# Nanobody variants against a DUF2187 domain-containing protein

The target is a DUF2187 domain-containing protein from Lactobacillaceae.

Target sequence: MMSETANQNSARNNAPIEVSKLGQPFKKDTHVTFIFHRHHFSGIVEKQLKNSAIIDFDQKFSQSNTAQELKQKVVISYSKLKLAK

Starting nanobody, numbered sequentially along the chain rather than by an antibody scheme: QVQLVESGGGLVQAGGSLRLSCAASGSLSSFLLVGWYRQAPGKQRELVAAIIDGGYTNYADSVKGRFTISRGNAKNTVYLQMNSLSVEDTAVYYCAASRDAVMMLRFLGSGDDYWGQGTQVTVSS

Structure prediction before any mutation:
């Protein structure tokens, strides 16, 4: 059986992802802010990709139409992320 | 600006296979998301499979183990291999590319999203 959910024994992507230089400040669990479709959001980095990160929306946005449509996760380029705080 | 053209759709018996192709008018390598969405009659458009940020693949739960997304050797082509098809897979399948990748089931619409015209896949029992 193959599973591809983020939290399961999914089939692996074939190669480890090398995080680009722009991504170095945005490690897993970093709190970030970003603009998505003209609205301000914040969230926690779940996973770094090469030039972008998978972000879990902060709880205060969990009932928003955006977060519900995206199932609480969004991918944002490092160049569009800012550290929160 | 890029144009996307799907091909490979058609009528297929349940249990059968199809391979969809998406040809882009330019390189897809600069896009954060390249993938396939589908819309069945009366339902909302949903993500089927995507390649995100140069290699991370994401699949809808309903197609895992049956569908495989891949890129062609050229950087302007993406494929969807669909195996073990059932009537529930009947839909219009759309190729999509986005610079502001949306990981979940649909794009929210922006100027950085590009869509093909769609190709019909019909699975008969």
């Amino acid at each position: 059986m193959m599973s591809e959910t983020a939290n399961q024994n999914s089939a692996r992507n074939n190669a480890p992802i090398e995080v680009s230089k722009l991504g170095q400040p945005f490690k897993k669990d970093t709190h970030v802010t970003f603009i998505f479709h003209r609205h301000h959001f914040s969230g926690i980095v779940e996973k770094q990709l090469k030039n972008s990160a998978i972000i879990d929306f902060d709880q205060k946005f969990s009932q928003s139409n955006t977060a519900q449509e995206l199932k609480q996760k969004v991918v944002i380029s490092y160049s569009k992320l800012k550290l929160a705080k | 600006q890029v144009q996307l053209v799907e091909s490979g759709g058609g009528l297929v018996q349940a249990g059968g296979s199809l391979r969809l192709s998406c040809a882009a008018s330019g390189s897809l390598s600069s896009f954060l998301l390249v993938g396939w969405y589908r819309q069945a009659p009366g339902k909302q458009r949903e993500l089927v499979a995507a390649i995100i940020d140069g290699g991370y693949t994401n699949y809808a739960d309903s197609v895992k183990g049956r569908f495989t997304i891949s890129r062609g050797n050229a950087k302007n082509t993406v494929y969807l291999q669909m195996n073990s098809l059932s009537v529930e897979d009947t839909a219009v399948y759309y190729c999509a590319a986005s610079r502001d990748a949306v990981m979940m089931l649909r794009f929210l619409g922006s100027g950085d999203d590009y869509w093909g015209q769609g190709t019909q896949v019909t699975v008969s029992s």

All structures and outcomes here come from comparing computed models of the complex, and none is measured.

## CDR2 at the target's Leu49–Ser52 segment

The first design makes the swap D53Q. The binder's Asp53 rests against target Leu49, Lys50 and Asn51, and hydrogen-bonds to the backbone from Lys50 to Ser52 and to the Ser52 side chain. The prediction flags D53Q as probably far looser than the parent sequence, meaning the best design so far. Gln53 has no reliable placement, but a longer, neutral side chain plausibly fails to reproduce those hydrogen bonds.

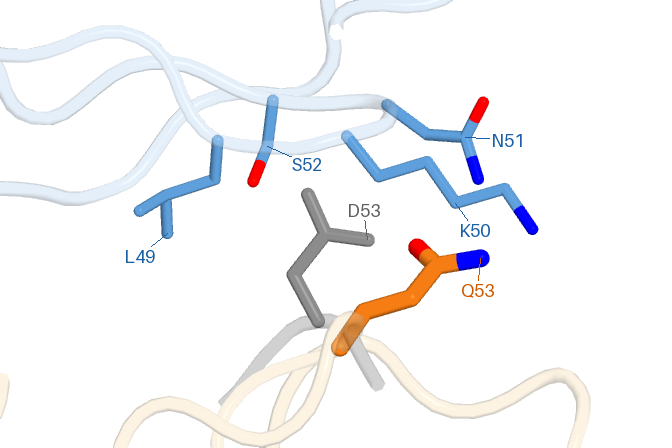
D53Q overlaid on the parent pose by target Leu49 to Ser52, with the old side chain gray, the new one orange and target residues blue. Only one of the repeated predictions is pictured each time, with dashes for its possible hydrogen bonds; the text goes by what most predictions agree on, which may be fewer bonds.

## CDR3 near target His37

D100E lengthens a CDR3 aspartate that has no consistent contact with the target. Per the model, binding moves upward, and this design becomes the parent sequence. Glu100 hydrogen-bonds to target His37, the pose shifts, and binder Leu32 comes to lie against target Val75. The extra methylene probably lets the same carboxylate reach a partner that was too far away.

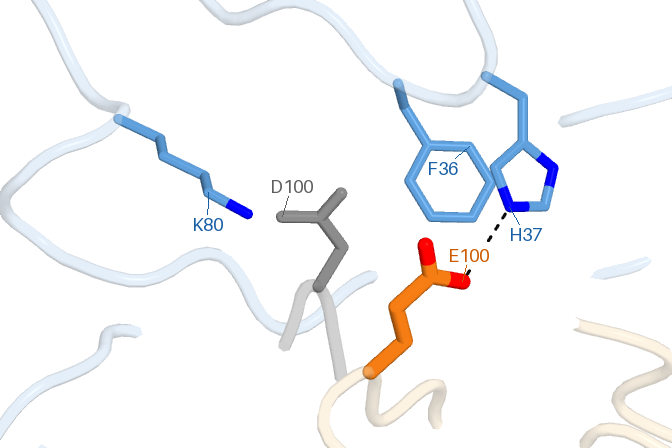
D100E with target Phe36, His37 and Lys80.

## Along the CDR2 loop

Y56A removes the binder ring that lies across target Lys47, Leu49 and Ile54. Should the binder carry this swap, its predicted affinity falls steeply. The model gives no trustworthy position for Ala56. A methyl group is presumably too small to cover the nonpolar surface formed by leucine, isoleucine and the lysine's hydrocarbon stem.

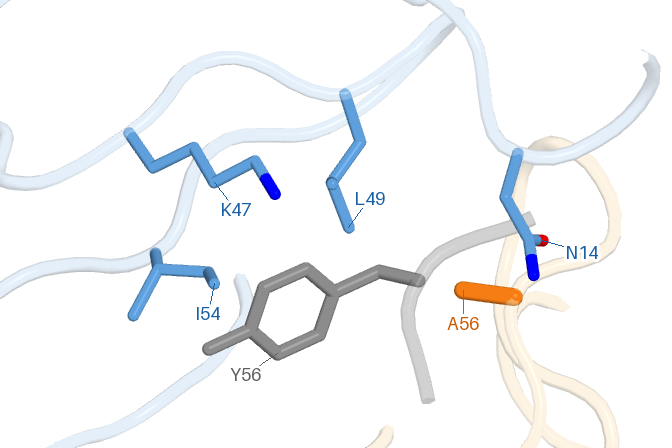
Y56A with target Lys47, Leu49 and Ile54.

G55N adds a side chain where the binder's glycine only grazes target Asn13. This binder is expected to hold the target about as avidly as the parent sequence, which stays in place. The pose shifts, and Asn55 brushes target Asn13 and Ile17. There seems to be room here, but little for the amide to grip.

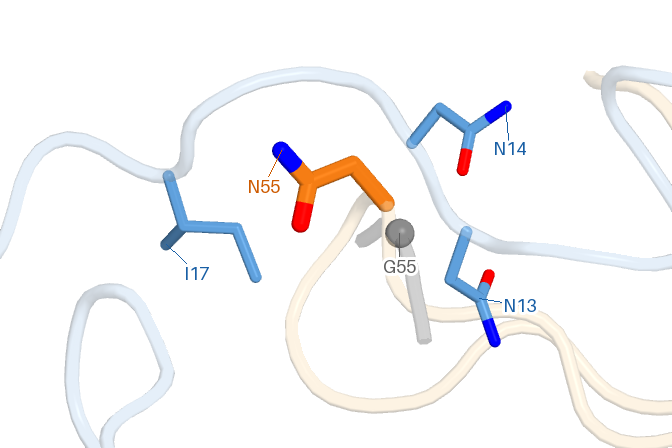
G55N with target Asn13, Asn14 and Ile17.

D53G strips the side chain from the binder aspartate that hydrogen-bonds to target Lys50 through Ser52. The model flags it as probably much looser than the parent sequence. No dependable geometry emerges for Gly53. Since glycine cannot be too bulky, the likely cost is the lost carboxylate, perhaps along with a floppier loop.

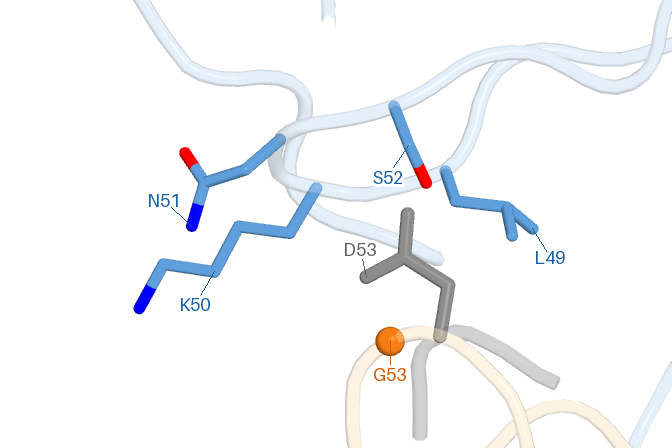
D53G with target Leu49, Lys50, Asn51 and Ser52.

Y56V puts a small branched hydrophobe in place of the binder tyrosine covering target Lys47, Leu49 and Ile54. Modelled binding moves sharply downward. Val56 keeps only Leu49, the pose shifts, and binder Leu32 loses its packing against target Val75. Taken with the alanine result, this suggests that the position needs reach and breadth as well as nonpolar character.

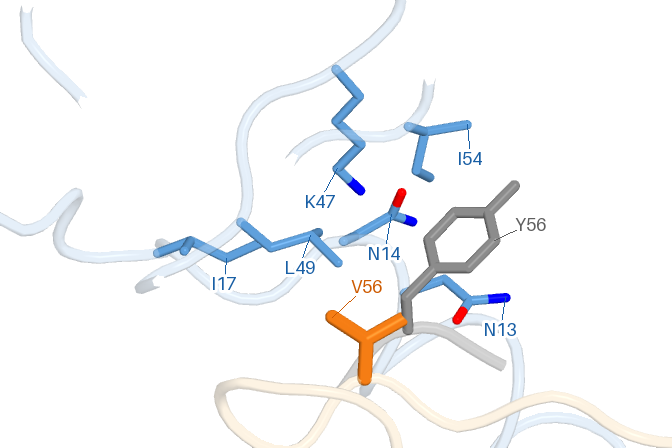
Y56V with target Asn13, Lys47, Leu49 and Ile54.

The next design combines D53T, G54T and G55S. In the parent sequence, Asp53 holds the target's Leu49–Ser52 segment, Gly54 has no regular partner, and Gly55 skims target Asn13. With all three swaps, affinity is predicted to fall a long way. None of the new residues can be placed with confidence. Losing Asp53 could be explanation enough, though replacing adjacent glycines may also strain the loop.

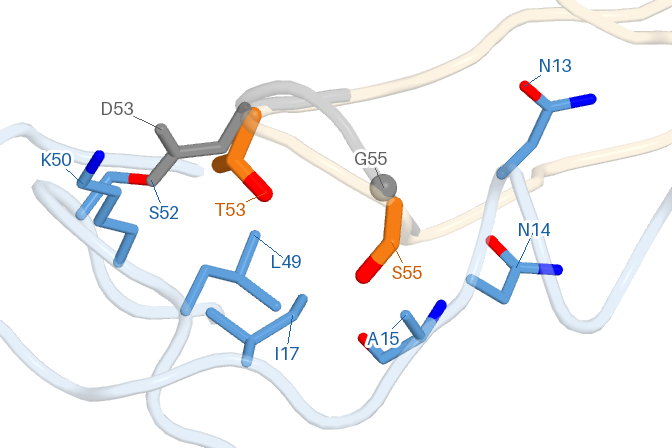
D53T and G55S overlaid on the parent pose, with target Asn13, Ile17, Leu49, Lys50 and Ser52.

## CDR2 and the neighbouring loops

G55S, Y59F and F107A come together in one design. Binder Gly55 lightly touches target Asn13, while Tyr59 in CDR2 and Phe107 in CDR3 make no lasting contact. By the prediction, this binder should bind more avidly than the parent sequence, and all three swaps are carried forward.

Ser55 grazes target Asn13 and Ile17, and Phe59 and Ala107 remain without steady partners. Elsewhere, binder Met104 gains contact with target Leu70, while Asp53 stops packing against target Lys50 but keeps its hydrogen bonds. These small changes do not clearly explain the gain, and no single swap can take the credit.

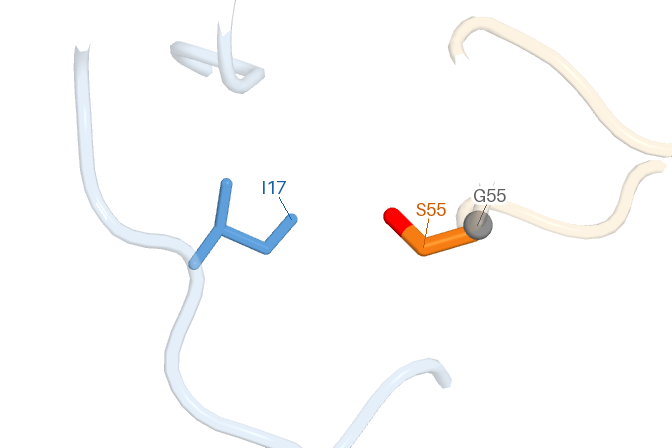
G55S beside target Ile17, with the earlier binder overlaid on the new pose.

D53G, Y56R and A101Y each alter a contacting residue. Binder Asp53 bonds to target Lys50 through Ser52, Tyr56 lies against target Asn13, Lys47, Leu49 and Ile54, and Ala101 sits on target Val75. The prediction flags the trio as probably far looser than the parent sequence. The new residues have no reliable positions. D53G was already very costly alone, so this says little about the arginine or the new tyrosine.

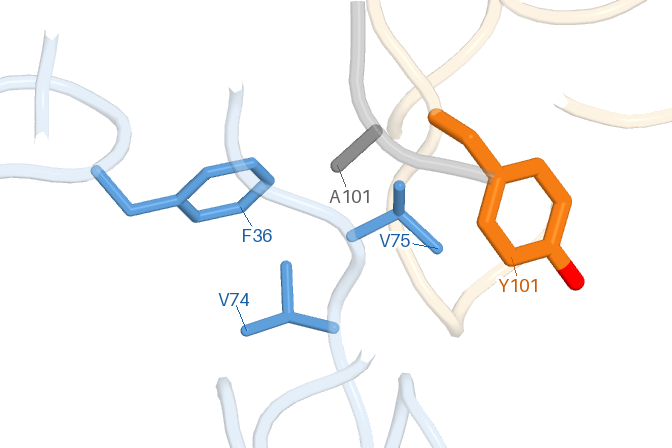
A101Y overlaid on the parent pose, with target Phe36, Val74 and Val75.

D53N turns the binder's carboxylate into an amide, at the residue that contacts target Leu49 and Asn51 and hydrogen-bonds from Lys50 to Ser52. Per the model, binding drops far below that of the parent sequence. Asn53 cannot be placed securely, but the comparison is informative because its shape is nearly that of aspartate. The target loop probably offers backbone NH groups and a serine hydroxyl as donors. These would suit a charged pair of acceptor oxygens better than a neutral amide that brings a donor of its own.

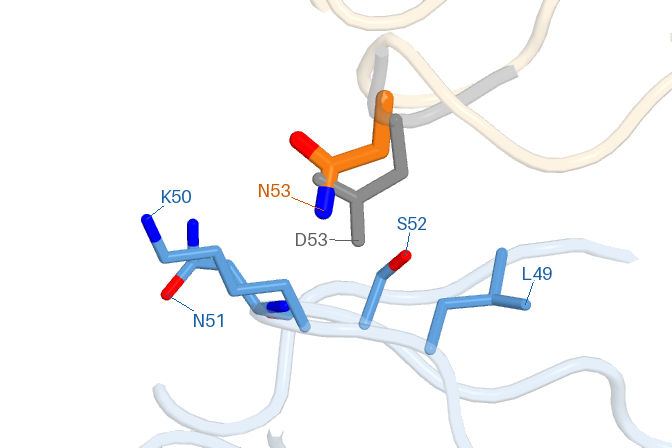
D53N overlaid on the parent pose, with target Leu49 to Ser52.

V34I, F59Y and G109S change one residue in each CDR, none in steady contact with the target. Should the binder carry them, its computed affinity holds about level, and the parent sequence is kept. Ile34 finds no partner, Tyr59 just reaches target Asn9, and Ser109 brushes target His37. Such glancing contacts probably bury too little surface to matter.

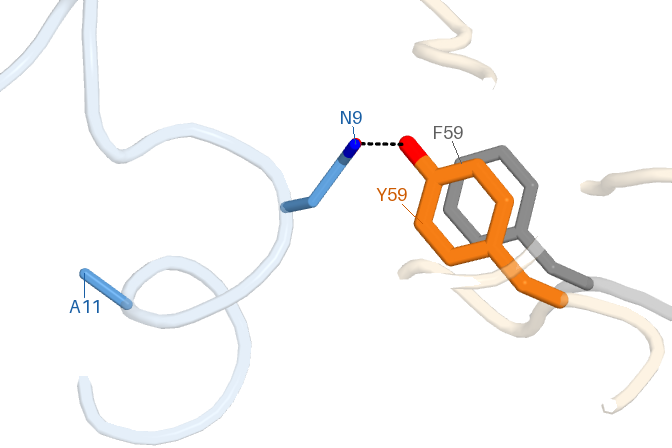
F59Y with target Asn9 and Ala11.

## CDR3 along target Glu69–Val75 and His37

L105G removes a binder side chain that leans on target Lys71. The resulting binder is expected to bind more avidly, and it becomes the parent sequence. Gly105 only skims target Glu69, and binder Met104 loses its packing against target Leu70, so the contacts do not explain the improvement. Glycine may allow CDR3 a more comfortable backbone conformation, but that is conjecture.

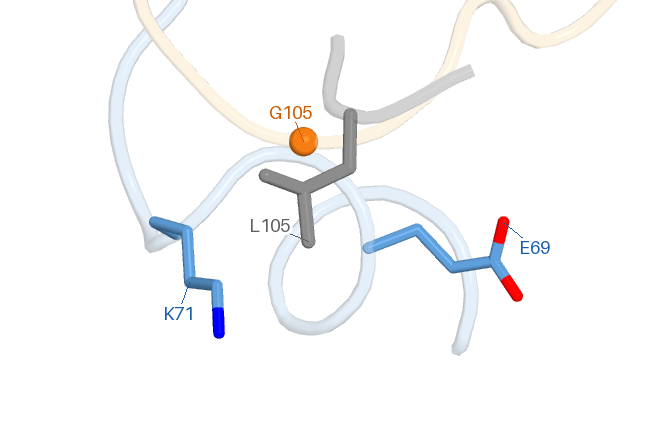
L105G with target Glu69 and Lys71.

M103Y, M104G and S110G follow as a set. Binder Met103 nestles against target Ile54, Lys73 and Val75, Met104 rests on target Lys71, and Ser110 grazes target His37. The model flags this design as probably looser than the parent sequence. Tyr103 keeps the methionine's partners, Gly104 makes only faint contact with target Leu70 and Lys71, and Gly110 has no steady contact. Lost packing at position 104 is a plausible cause, though a rigid ring at 103 or added loop flexibility could also contribute.

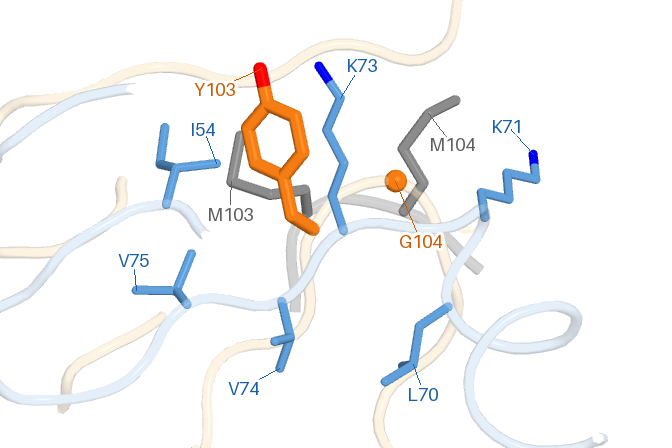
M103Y and M104G with target Ile54, Leu70, Lys71, Lys73 and Val75.

G109S now comes alone, at a binder glycine that lightly touches target His37. Predicted binding moves neither up nor down, and the swap is not kept. Although the pose shifts, Ser109 makes the same marginal contact, so its hydroxyl appears to add nothing useful.

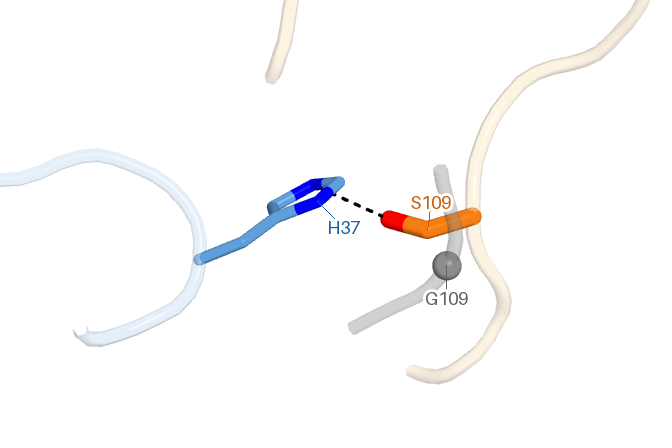
G109S beside target His37.

The next design carries F59N, L108Y and S110H. Binder Phe59 has no regular partner, while Leu108 and Ser110 each brush target His37. With these swaps, affinity is expected to hold steady, and the parent sequence stays. Yet Tyr108 now lies against target Phe36, His37 and Leu70, and His110 both contacts and hydrogen-bonds to His37, while Asn59 stays unengaged. The added contacts bring no clear benefit, perhaps because ordering these side chains and stripping their water costs as much as it returns.

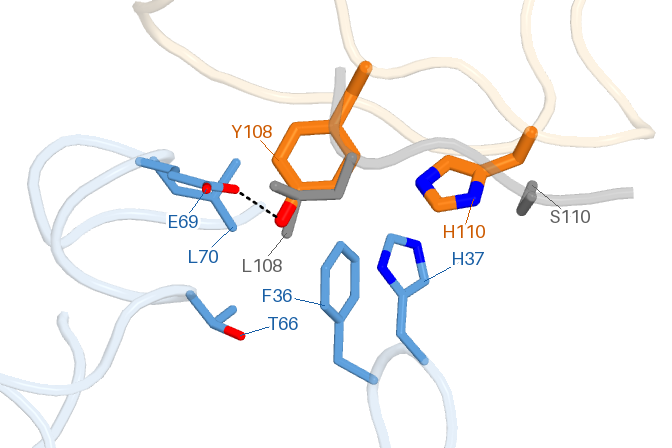
L108Y and S110H with target Phe36, His37 and Leu70.

## CDR2 and CDR1 around target Ser52

D53L puts a similarly branched hydrocarbon in place of the binder aspartate bonded to target Lys50 through Ser52. By the model, this binder should bind far less avidly than the parent sequence. The position of Leu53 is uncertain, but its side chain cannot form hydrogen bonds and would probably leave the target loop's polar groups unsatisfied.

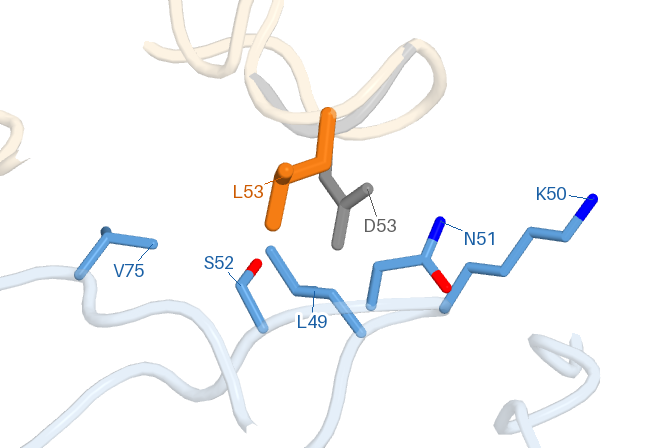
D53L overlaid on the parent pose, with target Leu49 to Ser52 and Val75.

D53Y brings an aromatic ring to the same site, where the aspartate fits against target Leu49 and Asn51 amid its hydrogen bonds. The prediction flags it as probably much looser than the parent sequence. No convincing placement is found for Tyr53. The ring is likely too large, and its hydroxyl too far out to stand in for the carboxylate.

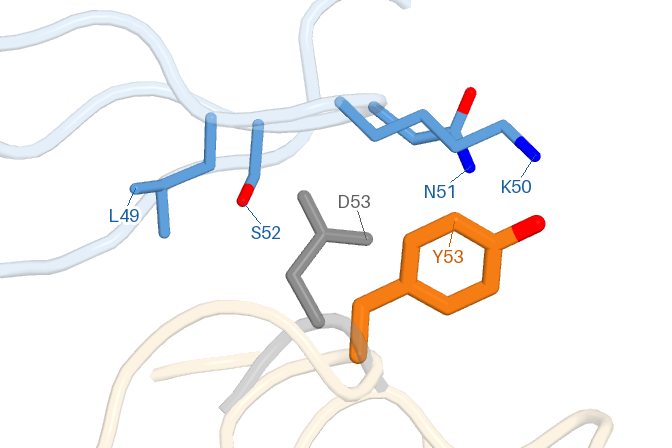
D53Y overlaid on the parent pose, with target Leu49, Lys50, Asn51 and Ser52.

L32Y enlarges a CDR1 leucine that, in this parent sequence, only skirts target Ser52, Val75 and Ser77. Per the model, binding moves steeply downward. Tyr32 settles against Ser77, the pose shifts, and binder Arg106 gains packing against target Glu69. The ring may push the nanobody out of its preferred seat, which those new contacts apparently cannot offset.

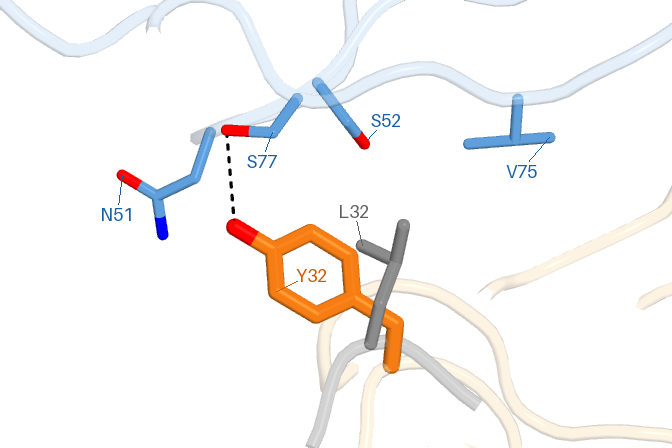
L32Y with target Asn51, Ser52, Val75 and Ser77.

## The whole interface

The best design of the series is the one made by L105G, which differs from the start by G55S, Y59F, D100E, L105G and F107A. It is predicted to bind far better than the start, with moderate confidence in the modelled interface.

Final sequence: QVQLVESGGGLVQAGGSLRLSCAASGSLSSFLLVGWYRQAPGKQRELVAAIIDGSYTNFADSVKGRFTISRGNAKNTVYLQMNSLSVEDTAVYYCAASREAVMMGRALGSGDDYWGQGTQVTVSS

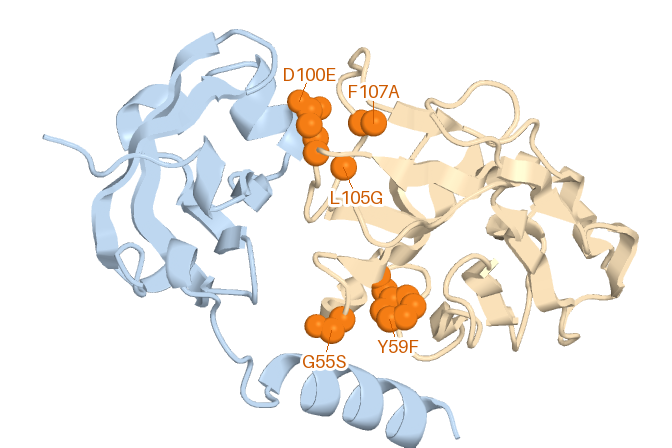
The final complex, with the target pale blue, the binder pale orange and side chains that differ from the start as orange spheres.

Above all, the predictions favor keeping Asp53 and Tyr56 in the binder's CDR2. Position 53 appears to need a short carboxylate for the target's Lys50–Ser52 backbone and serine hydroxyl, since every replacement tried, even asparagine, fares far worse. Position 56 suits a broad ring over target Lys47, Leu49 and Ile54. Nearby, binder Ile52 contacts target Val75 and the backbone of Thr57 hydrogen-bonds to target Asn13, though neither position is varied here.

In CDR3, the predictions favor glutamate at 100, long enough to bond to target His37 and lie against Phe36. A nonpolar stretch follows. Binder Ala101 meets target Val75 through packing and a backbone-to-backbone hydrogen bond, Val102 contacts target Leu70, Met103 covers target Ile54, Lys73 and Val75, and Met104 rests on target Lys71. Glycine is preferred to leucine at 105, while Ser55, Phe59 and Ala107 are supported only as a group.

The binder changes to avoid, on these predictions, are replacing Asp53, shrinking Tyr56, putting tyrosine at 32, and combining M103Y, M104G and S110G. The extra contacts tried at positions 108 to 110 are tolerated but bring no clear gain in predicted binding.